# Fitting a minibinder to a Streptomyces flavoprotein

How does a small helical protein grip a surface that is part helix and part loop, with greasy side chains interspersed among hydroxyls and charges? It must cover the nonpolar patches while giving any polar group it buries a partner to replace water. That is the problem posed by this site on a Streptomyces flavoprotein.

Target sequence, possibly one domain of the protein: MNRRLLLGVCGSSSAQNIPALIDEAARLGWETTVVASPAAERFLPPLSVRLYTDDDWHTNPHPLHLALPEDSDAILIAPTTANTLAHCATGQTQTLLAAIVLGSEHVHFWPSMNRRMWNASAVQRNADQLRTDGHTILTPDATDTLTDPDRSTGVGPIPGTALHQLHTSLASRQPNTPANLTPPL

Starting 64-residue binder: SLEEDKEELTKYLMKEYGFTRKDAEEIVELMIKYYGPKTKEEFFEALEELNSPLDIFAFRKKYR

Here is the predicted structure of the unmutated complex.
Amino acid sequence: MNRRLLLGVCGSSSAQNIPALIDEAARLGWETTVVASPAAERFLPPLSVRLYTDDDWHTNPHPLHLALPEDSDAILIAPTTANTLAHCATGQTQTLLAAIVLGSEHVHFWPSMNRRMWNASAVQRNADQLRTDGHTILTPDATDTLTDPDRSTGVGPIPGTALHQLHTSLASRQPNTPANLTPPL
Amino acid sequence: SLEEDKEELTKYLMKEYGFTRKDAEEIVELMIKYYGPKTKEEFFEALEELNSPLDIFAFRKKYR
């Protein structure tokens, strides 16, 4: 039986390449369901997998922010923008994706931002808060560049490595049930 | 020259993005072919147009 991946997609031009990530995940034995933030929708090409949006969240009689993570084995937010880090670090529930993160014990965040933005104290504080909350921020060691440190970015590893880290995380710790939270705020 | 810098560029991709040597070498060759950088500074400018490791992965898959 394939492992189930809940893939949250943020508003970045990199979202246009999500089909390549879905294909790689499938090659590695993941069955993907996508949640797109409102900002991501304009970048997403047609997908071959199930896609949920905030419109679905508002119209579905079932609480998708609880049902989607419960029906998944791992949660990956890719690409993760600075805005998404901030929303999730402060416990916001204004979007389906943010509500999913709030109600989940372990989410993997795959950042995609330039090094100057990544090194901003606010971004680092939000990333640290998410780590304290029990989440993982997927980052390579990108501090030593060959030419210009300002060209280095706060990006996660390549897709195969990121998906391997998800798989390794499941094997080294039992996926806990979603946090035993009271109904969302 | 850029040809003399290829090993450095290859090692950069391996270190910063986690590519295997074989994949990194292929990406360097593809970027030279499609972006035409004349210096490693121009190579890094082209690399920034591929905003993330996902974009680099998709670029390689499309043009290999």
């Amino acid at each position: 039986m394939n492992r189930r991946l809940l893939l949250g997609v943020c508003g970045s031009s990199s979202a246009q390449n999500i089909p390549a990530l879905i294909d790689e995940a499938a090659r590695l034995g993941w069955e993907t369901t996508v949640v797109a933030s409102p900002a991501a929708e304009r970048f997403l090409p047609p997908l071959s997998v199930r896609l949920y949006t905030d419109d679905d969240w508002h119209t579905n009689p079932h609480p998708l922010h609880l049902a989607l993570p419960e029906d998944s084995d791992a949660i990956l937010i890719a690409p993760t923008t600075a805005n998404t880090l901030a929303h999730c670090a402060t416990g916001q529930t204004q979007t389906l994706l943010a509500a999913i993160v709030l109600g989940s014990e372990h989410v993997h965040f795959w950042p995609s931002m330039n090094r100057r933005m990544w090194n901003a104290s606010a971004v680092q504080r939000n990333a640290d808060q998410l780590r304290t909350d029990g989440h993982t921020i997927l980052t390579p060691d990108a501090t030593d560049t060959l030419t210009d440190p300002d060209r280095s970015t706060g990006v996660g590893p390549i897709p195969g490595t990121a998906l391997h880290q998800l798989h390794t995380s499941l094997a080294s710790r039992q996926p806990n049930t979603p946090a035993n939270l009271t109904p969302p705020l | 020259s850029l040809e003399e810098d290829k090993e450095e560029l290859t090692k950069y991709l391996m270190k910063e993005y986690g590519f295997t040597r074989k994949d990194a070498e292929e990406i360097v060759e593809l970027m030279i072919k499609y972006y035409g950088p004349k210096t490693k500074e121009e190579f890094f400018e082209a690399l920034e147009e591929l905003n993330s490791p996902l974009d680099i992965f998709a670029f390689r898959k499309k043009y290999r």

All structures here are predicted, and every outcome comes from comparing modelled interfaces, not from measurement.

At the start, binder helix 4 lies against target Asn17, Ala20, Leu21 and Glu24, while binder Tyr17 and Phe19 meet target loop residues Val155 and Ile158. Edits always refer to the binder, and each variant is built on and compared with the incumbent, the best design so far.

## The binder's loops and helix 1

Q: What does Phe19Tyr + Lys40Asn do?

A: It underperforms badly in silico. Loop residue Phe19 packs against target Ile158, whereas Lys40 in helix 3 has no lasting contact. A hydroxyl may be unwelcome beside that nonpolar side chain, but the variant cannot be placed reliably, so this remains an inference.

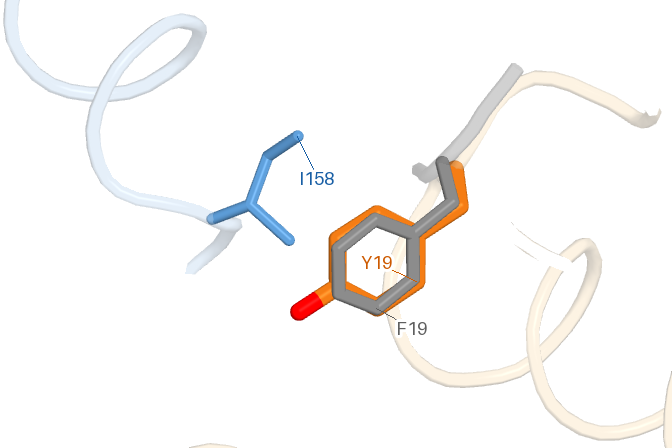
Phe19Tyr near target Ile158, overlaid on the incumbent's pose, with the old side chain gray, the new one orange and target residues blue. Only one of the repeated predictions is pictured each time, with dashes for its possible hydrogen bonds; the description keeps to bonds found in a majority of the models.

Q: How does Glu16Met + Asn51Leu fare?

A: It is computed to be unfavorable, with an uncertain pose. Glu16 in helix 1 only grazes target Pro140, but loop residue Asn51 hydrogen-bonds to target Ser13, which a leucine side chain cannot do.

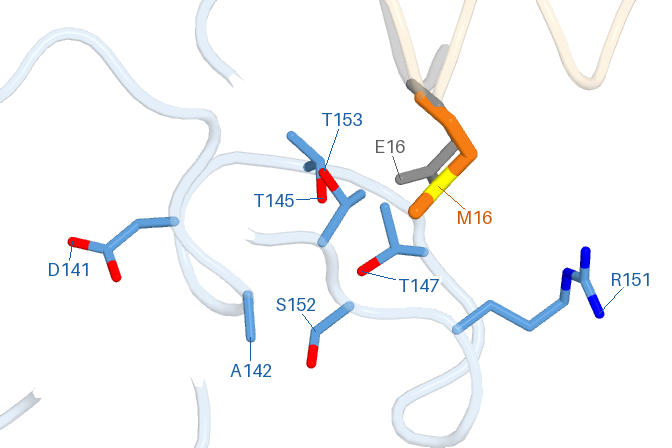
Glu16Met with target residues including Thr147, Arg151 and Ser152.

## Binder helices 3 and 4

Q: What about Glu48Lys + Ser52Gln + Phe57Trp?

A: By the model, this variant is less likely to bind. Glu48 in helix 3 has no regular partner, loop residue Ser52 hydrogen-bonds to target Ser14, and Phe57 in helix 4 rests on target Ala20, Glu24 and Pro159. No dependable pose emerges to show which edit matters.

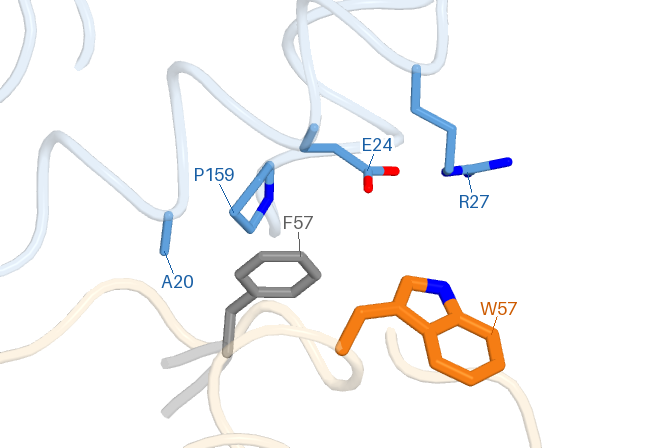
Phe57Trp on the incumbent's pose, near target Ala20, Glu24, Arg27 and Pro159.

Q: And Phe19Val + Glu41Trp + Glu48Tyr?

A: The result is strongly unfavorable in the calculation, and the placement is unresolved. Neither helix 3 glutamate has a steady target contact to lose. Valine may be too short to reach target Ile158 as Phe19 does, though the added aromatics could also interfere.

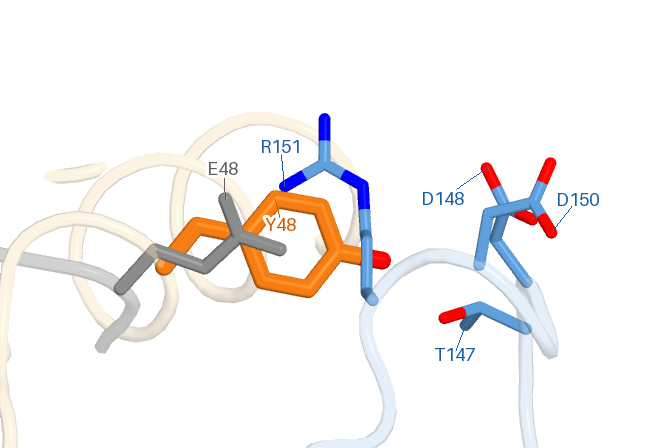
Glu48Tyr on the incumbent's pose, near target Thr147, Asp148, Asp150 and Arg151.

Q: Where does Glu8Arg + Phe57Leu lead?

A: It underperforms in silico, without a trustworthy pose. Glu8 in helix 1 is not engaged with the target. Leucine keeps position 57 nonpolar but may cover target Ala20 and Pro159 less well than a flat ring.

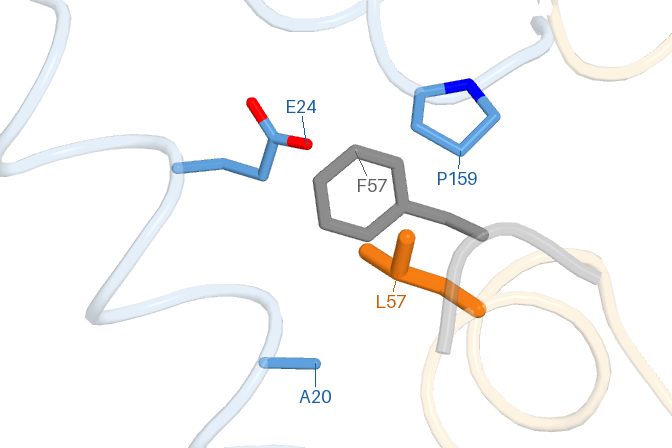
Phe57Leu with target Ala20, Glu24 and Pro159.

Q: What happens with Glu48Lys + Phe57Trp?

A: The pair outperforms the incumbent in silico and replaces it. Lys48 hydrogen-bonds to the backbone of target Asp150 and leans on Arg151 and Thr153. The larger ring of Trp57 keeps the old contacts and adds target Leu21. The pose shifts: binder Tyr17 gains hydrogen bonds to target Thr153, while binder Pro53 and Leu54 lose target Pro157 and Leu21, respectively.

The two edits share the credit. The earlier triple differs only by Ser52Gln, so that edit is computed to be costly in this setting.

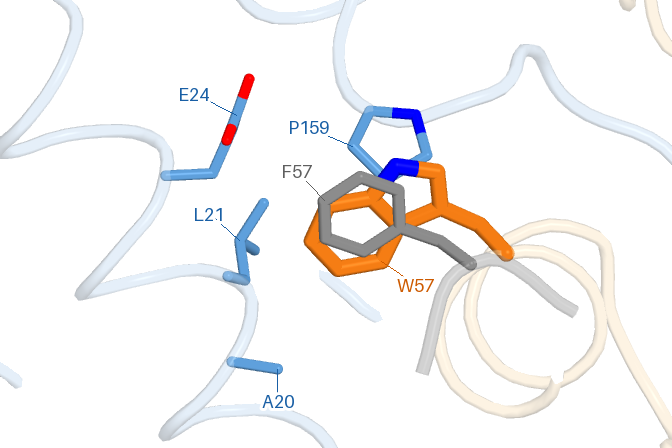
Phe57Trp with target Ala20, Leu21, Glu24 and Pro159.

## Binder helix 1 and nearby positions

Q: What is the effect of Tyr12Phe + Arg60Leu?

A: It is computed to be highly favorable, and this variant becomes the incumbent. Without its hydroxyl, the helix 1 ring moves from target Thr147 to Arg151, a side chain well suited to aromatic packing. Binder Glu8 gains a salt bridge to that arginine, which binder Lys48 leaves, and binder Glu16 hydrogen-bonds to target Thr147. Position 60 in helix 4 has no steady contact either way, so the ring is the likelier cause, although it is not tested alone.

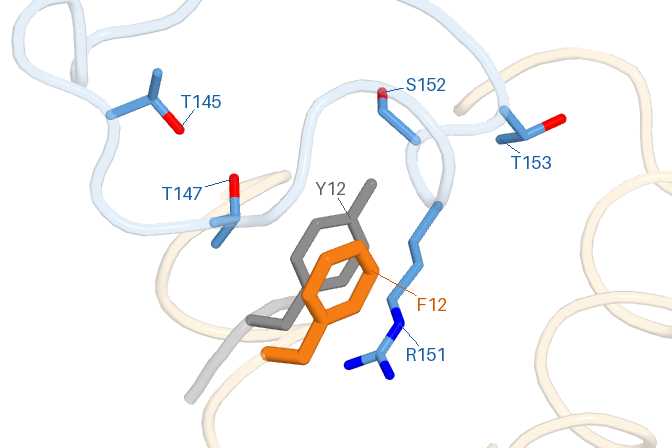
Tyr12Phe with target residues including Thr147 and Arg151.

Q: How about Glu16Phe + Leu50Met?

A: The model makes binding much less likely and settles on no clear pose. Glu16 now forms a salt bridge with target Arg115 and hydrogen-bonds to Thr147 and Ser152; phenylalanine can do neither. Leu50 in helix 3 bonds to target Thr153 through its backbone, which methionine could in principle preserve.

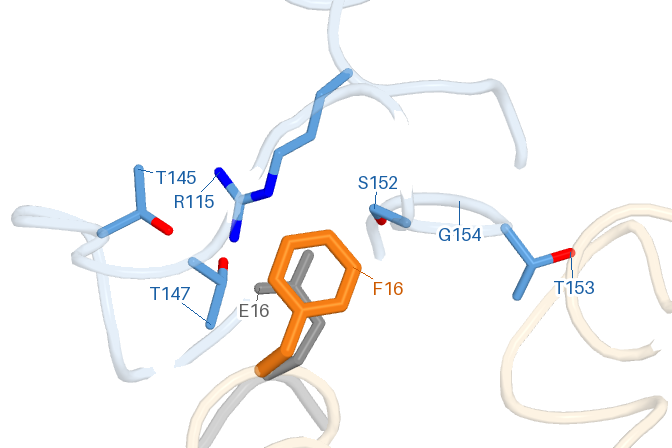
Glu16Phe on the incumbent's pose, near target Arg115, Thr147 and Ser152.

Q: What comes of Phe19Met + Lys40Ala + Leu47Val?

A: This variant falls far behind in silico, its pose undetermined. Removing Lys40 should ease repulsion from target Arg151, and Leu47 in helix 3 only brushes the target. Suspicion therefore falls on trading the ring against target Ile158 for a flexible chain.

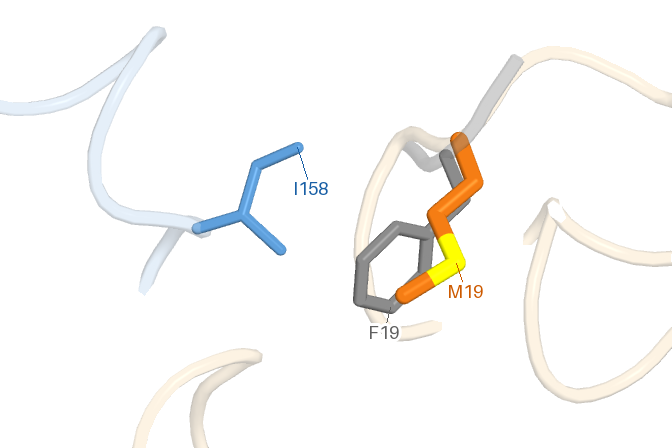
Phe19Met on the incumbent's pose, beside target Ile158.

Q: Consider Glu16Asp + Tyr17Leu + Asp55Ser: what follows?

A: The computed effect is very unfavorable. The shorter Asp16 keeps target Thr147 but loses Arg115 and Ser152. Leu17 lacks the hydroxyl that bonded to the target Thr153 backbone. In helix 4, Ser55 retains the hydrogen bond to target Asn17 but drops Ser14. Each edit thins the polar network, so all may contribute.

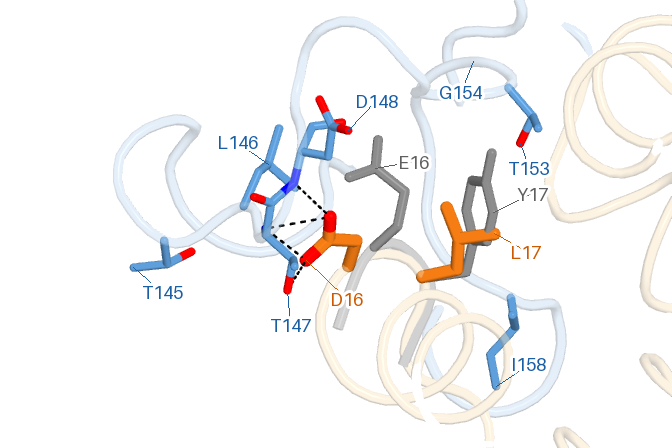
Glu16Asp and Tyr17Leu with target residues including Thr147, Thr153 and Ile158.

Q: How does Glu16Lys + Phe44Tyr + Ser52Arg compare?

A: It underperforms by a wide margin in silico, and no reliable placement is found. Lys16 would bring a positive charge toward target Arg115. Phe44 in helix 3, which packs against target Arg151, gains a hydroxyl, and a bulky cation replaces the serine bonded to target Ser14. Any of these could be responsible.

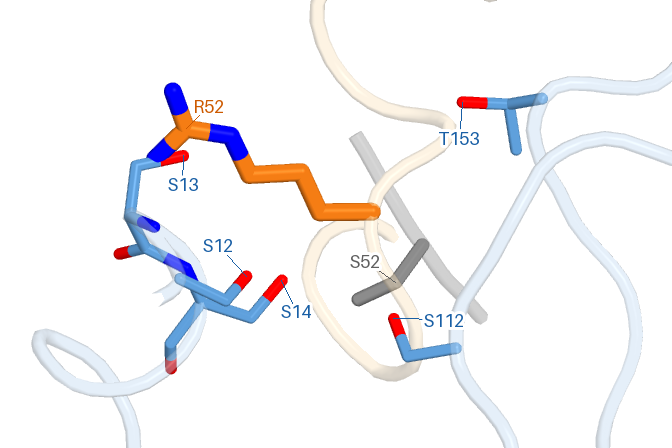
Ser52Arg on the incumbent's pose, near target Ser13, Ser14, Ser112 and Thr153.

Q: And Glu16Arg + Leu50Tyr?

A: By the model, binding is less likely. Arg16 packs against target Arg115 and Val155 and hydrogen-bonds to Thr153, but like charges now sit where the salt bridge was. Tyr50 loses the backbone bond to target Thr153, and binder Glu8 and Phe12 let go of target Arg151. The new contacts apparently do not compensate.

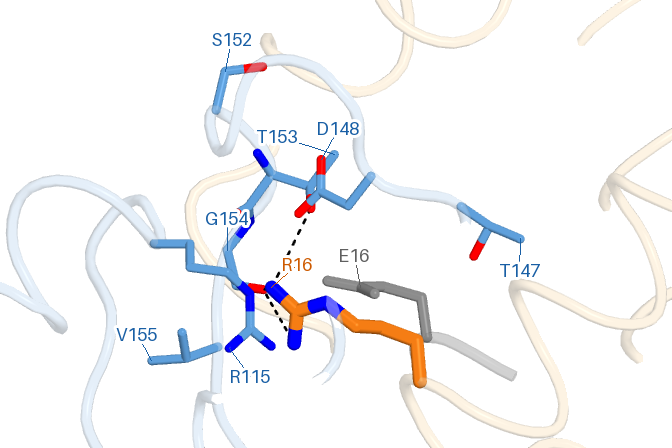
Glu16Arg with target residues including Arg115, Thr153 and Val155.

Q: What does Phe19Ile + Lys61Asn bring?

A: A large drop in silico. The pose shifts, and Ile19 merely skims target Ser152 and Thr153 instead of packing on Ile158. Binder Glu8 and Phe12 lose target Arg151. Asn61 in helix 4 gives up only a faint touch on target Glu24, so the missing ring seems the better explanation.

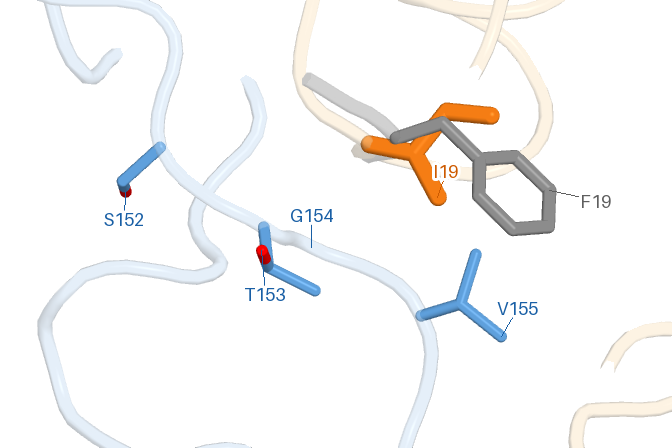
Phe19Ile, with the old binder overlaid on the new pose, near target Ser152, Thr153, Gly154 and Val155.

## Binder helix 4 and the loop before it

Q: What is the result of Asp55Leu + Trp57Val?

A: It is computed to be sharply unfavorable, leaving the pose in doubt. Leucine cannot supply the hydrogen bonds of Asp55 to target Ser14 and Asn17, and valine is probably too small to span target Ala20, Leu21, Glu24 and Pro159.

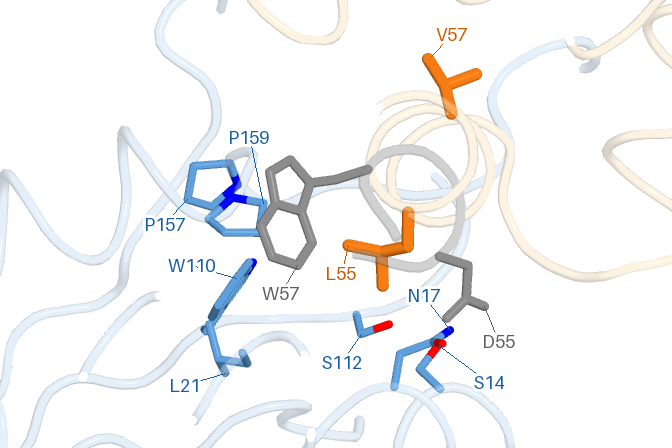
Trp57Val and Asp55Leu on the incumbent's pose, near target Ser14, Asn17, Leu21 and Pro159.

Q: What about Tyr35His + Pro53Ser + Tyr63Phe?

A: The model finds it far less likely to bind and cannot place it firmly. Neither tyrosine, in helices 2 and 4, holds a target contact. Pro53 packs against target Gly154, Val155 and Ile158, so serine may sacrifice both nonpolar contact and rigidity at the start of helix 4.

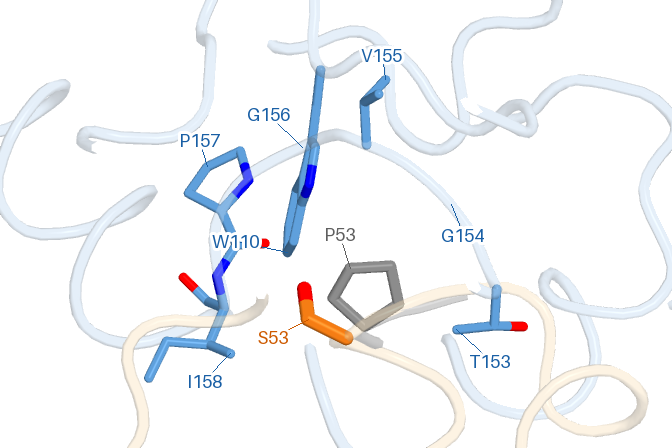
Pro53Ser on the incumbent's pose, near target Gly154, Val155 and Ile158.

Q: How does Ser52Gln + Lys61Tyr + Tyr63His fare?

A: It outperforms the incumbent in silico and takes its place. Gln52 gives up target Ser14, packs against Ser112 and Met113, and hydrogen-bonds to the backbones of Met113, Thr153 and Val155, natural partners for an amide. Tyr61 settles on target Ala20, while His63 makes no lasting contact. Binder Lys62 gains a hydrogen bond to target Asn17, though binder Glu8 loses its salt bridge.

Ser52Gln was costly earlier, so either its value depends on the surrounding sequence or its companions carry the gain.

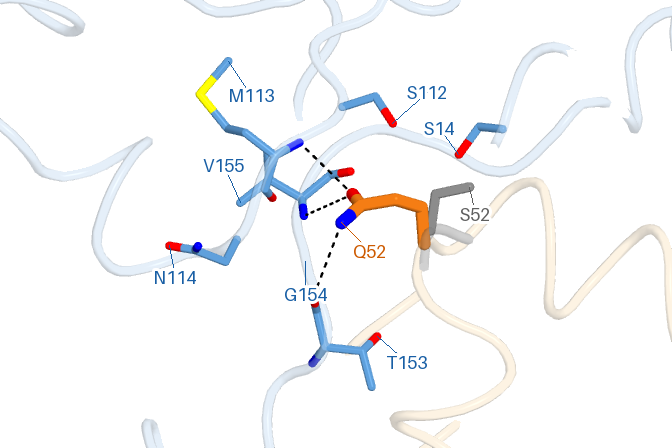
Ser52Gln with target residues including Ser112, Met113, Thr153 and Val155.

## What the target asks of a binder

The best design carries Tyr12Phe + Glu48Lys + Ser52Gln + Phe57Trp + Arg60Leu + Lys61Tyr + Tyr63His. It far outperforms the start in silico, with a confidently predicted interface.

Final sequence: SLEEDKEELTKFLMKEYGFTRKDAEEIVELMIKYYGPKTKEEFFEALKELNQPLDIWAFLYKHR

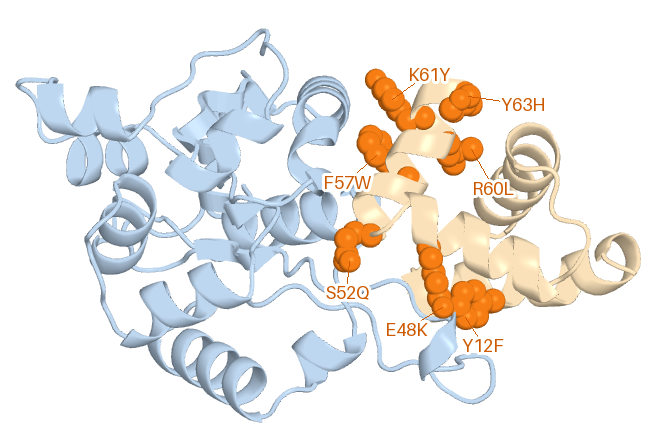
The final complex, with the target pale blue, the binder pale orange and side chains that differ from the start as orange spheres.

Because edits come in groups, each preference is an inference. The predictions favor aromatic cover: binder Trp57 and Tyr61 on the target helix around Ala20, Phe19 on target Ile158, and Phe12 and Phe44 on target Arg151. Binder Pro53 and Leu54 add nonpolar packing on target Val155 and Trp110.

They also favor polar groups with the right reach: binder Glu16 for target Arg115, Asp55 for target Ser14 and Asn17, Asn51 for target Ser13, and Tyr17, Lys48 and, in the final setting, Gln52 for the target's loop backbone.

They argue against replacing binder Phe19, shrinking position 57, removing Pro53, stripping hydrogen-bonding groups from 17, 51 or 55, and making position 16 shorter, nonpolar or positive.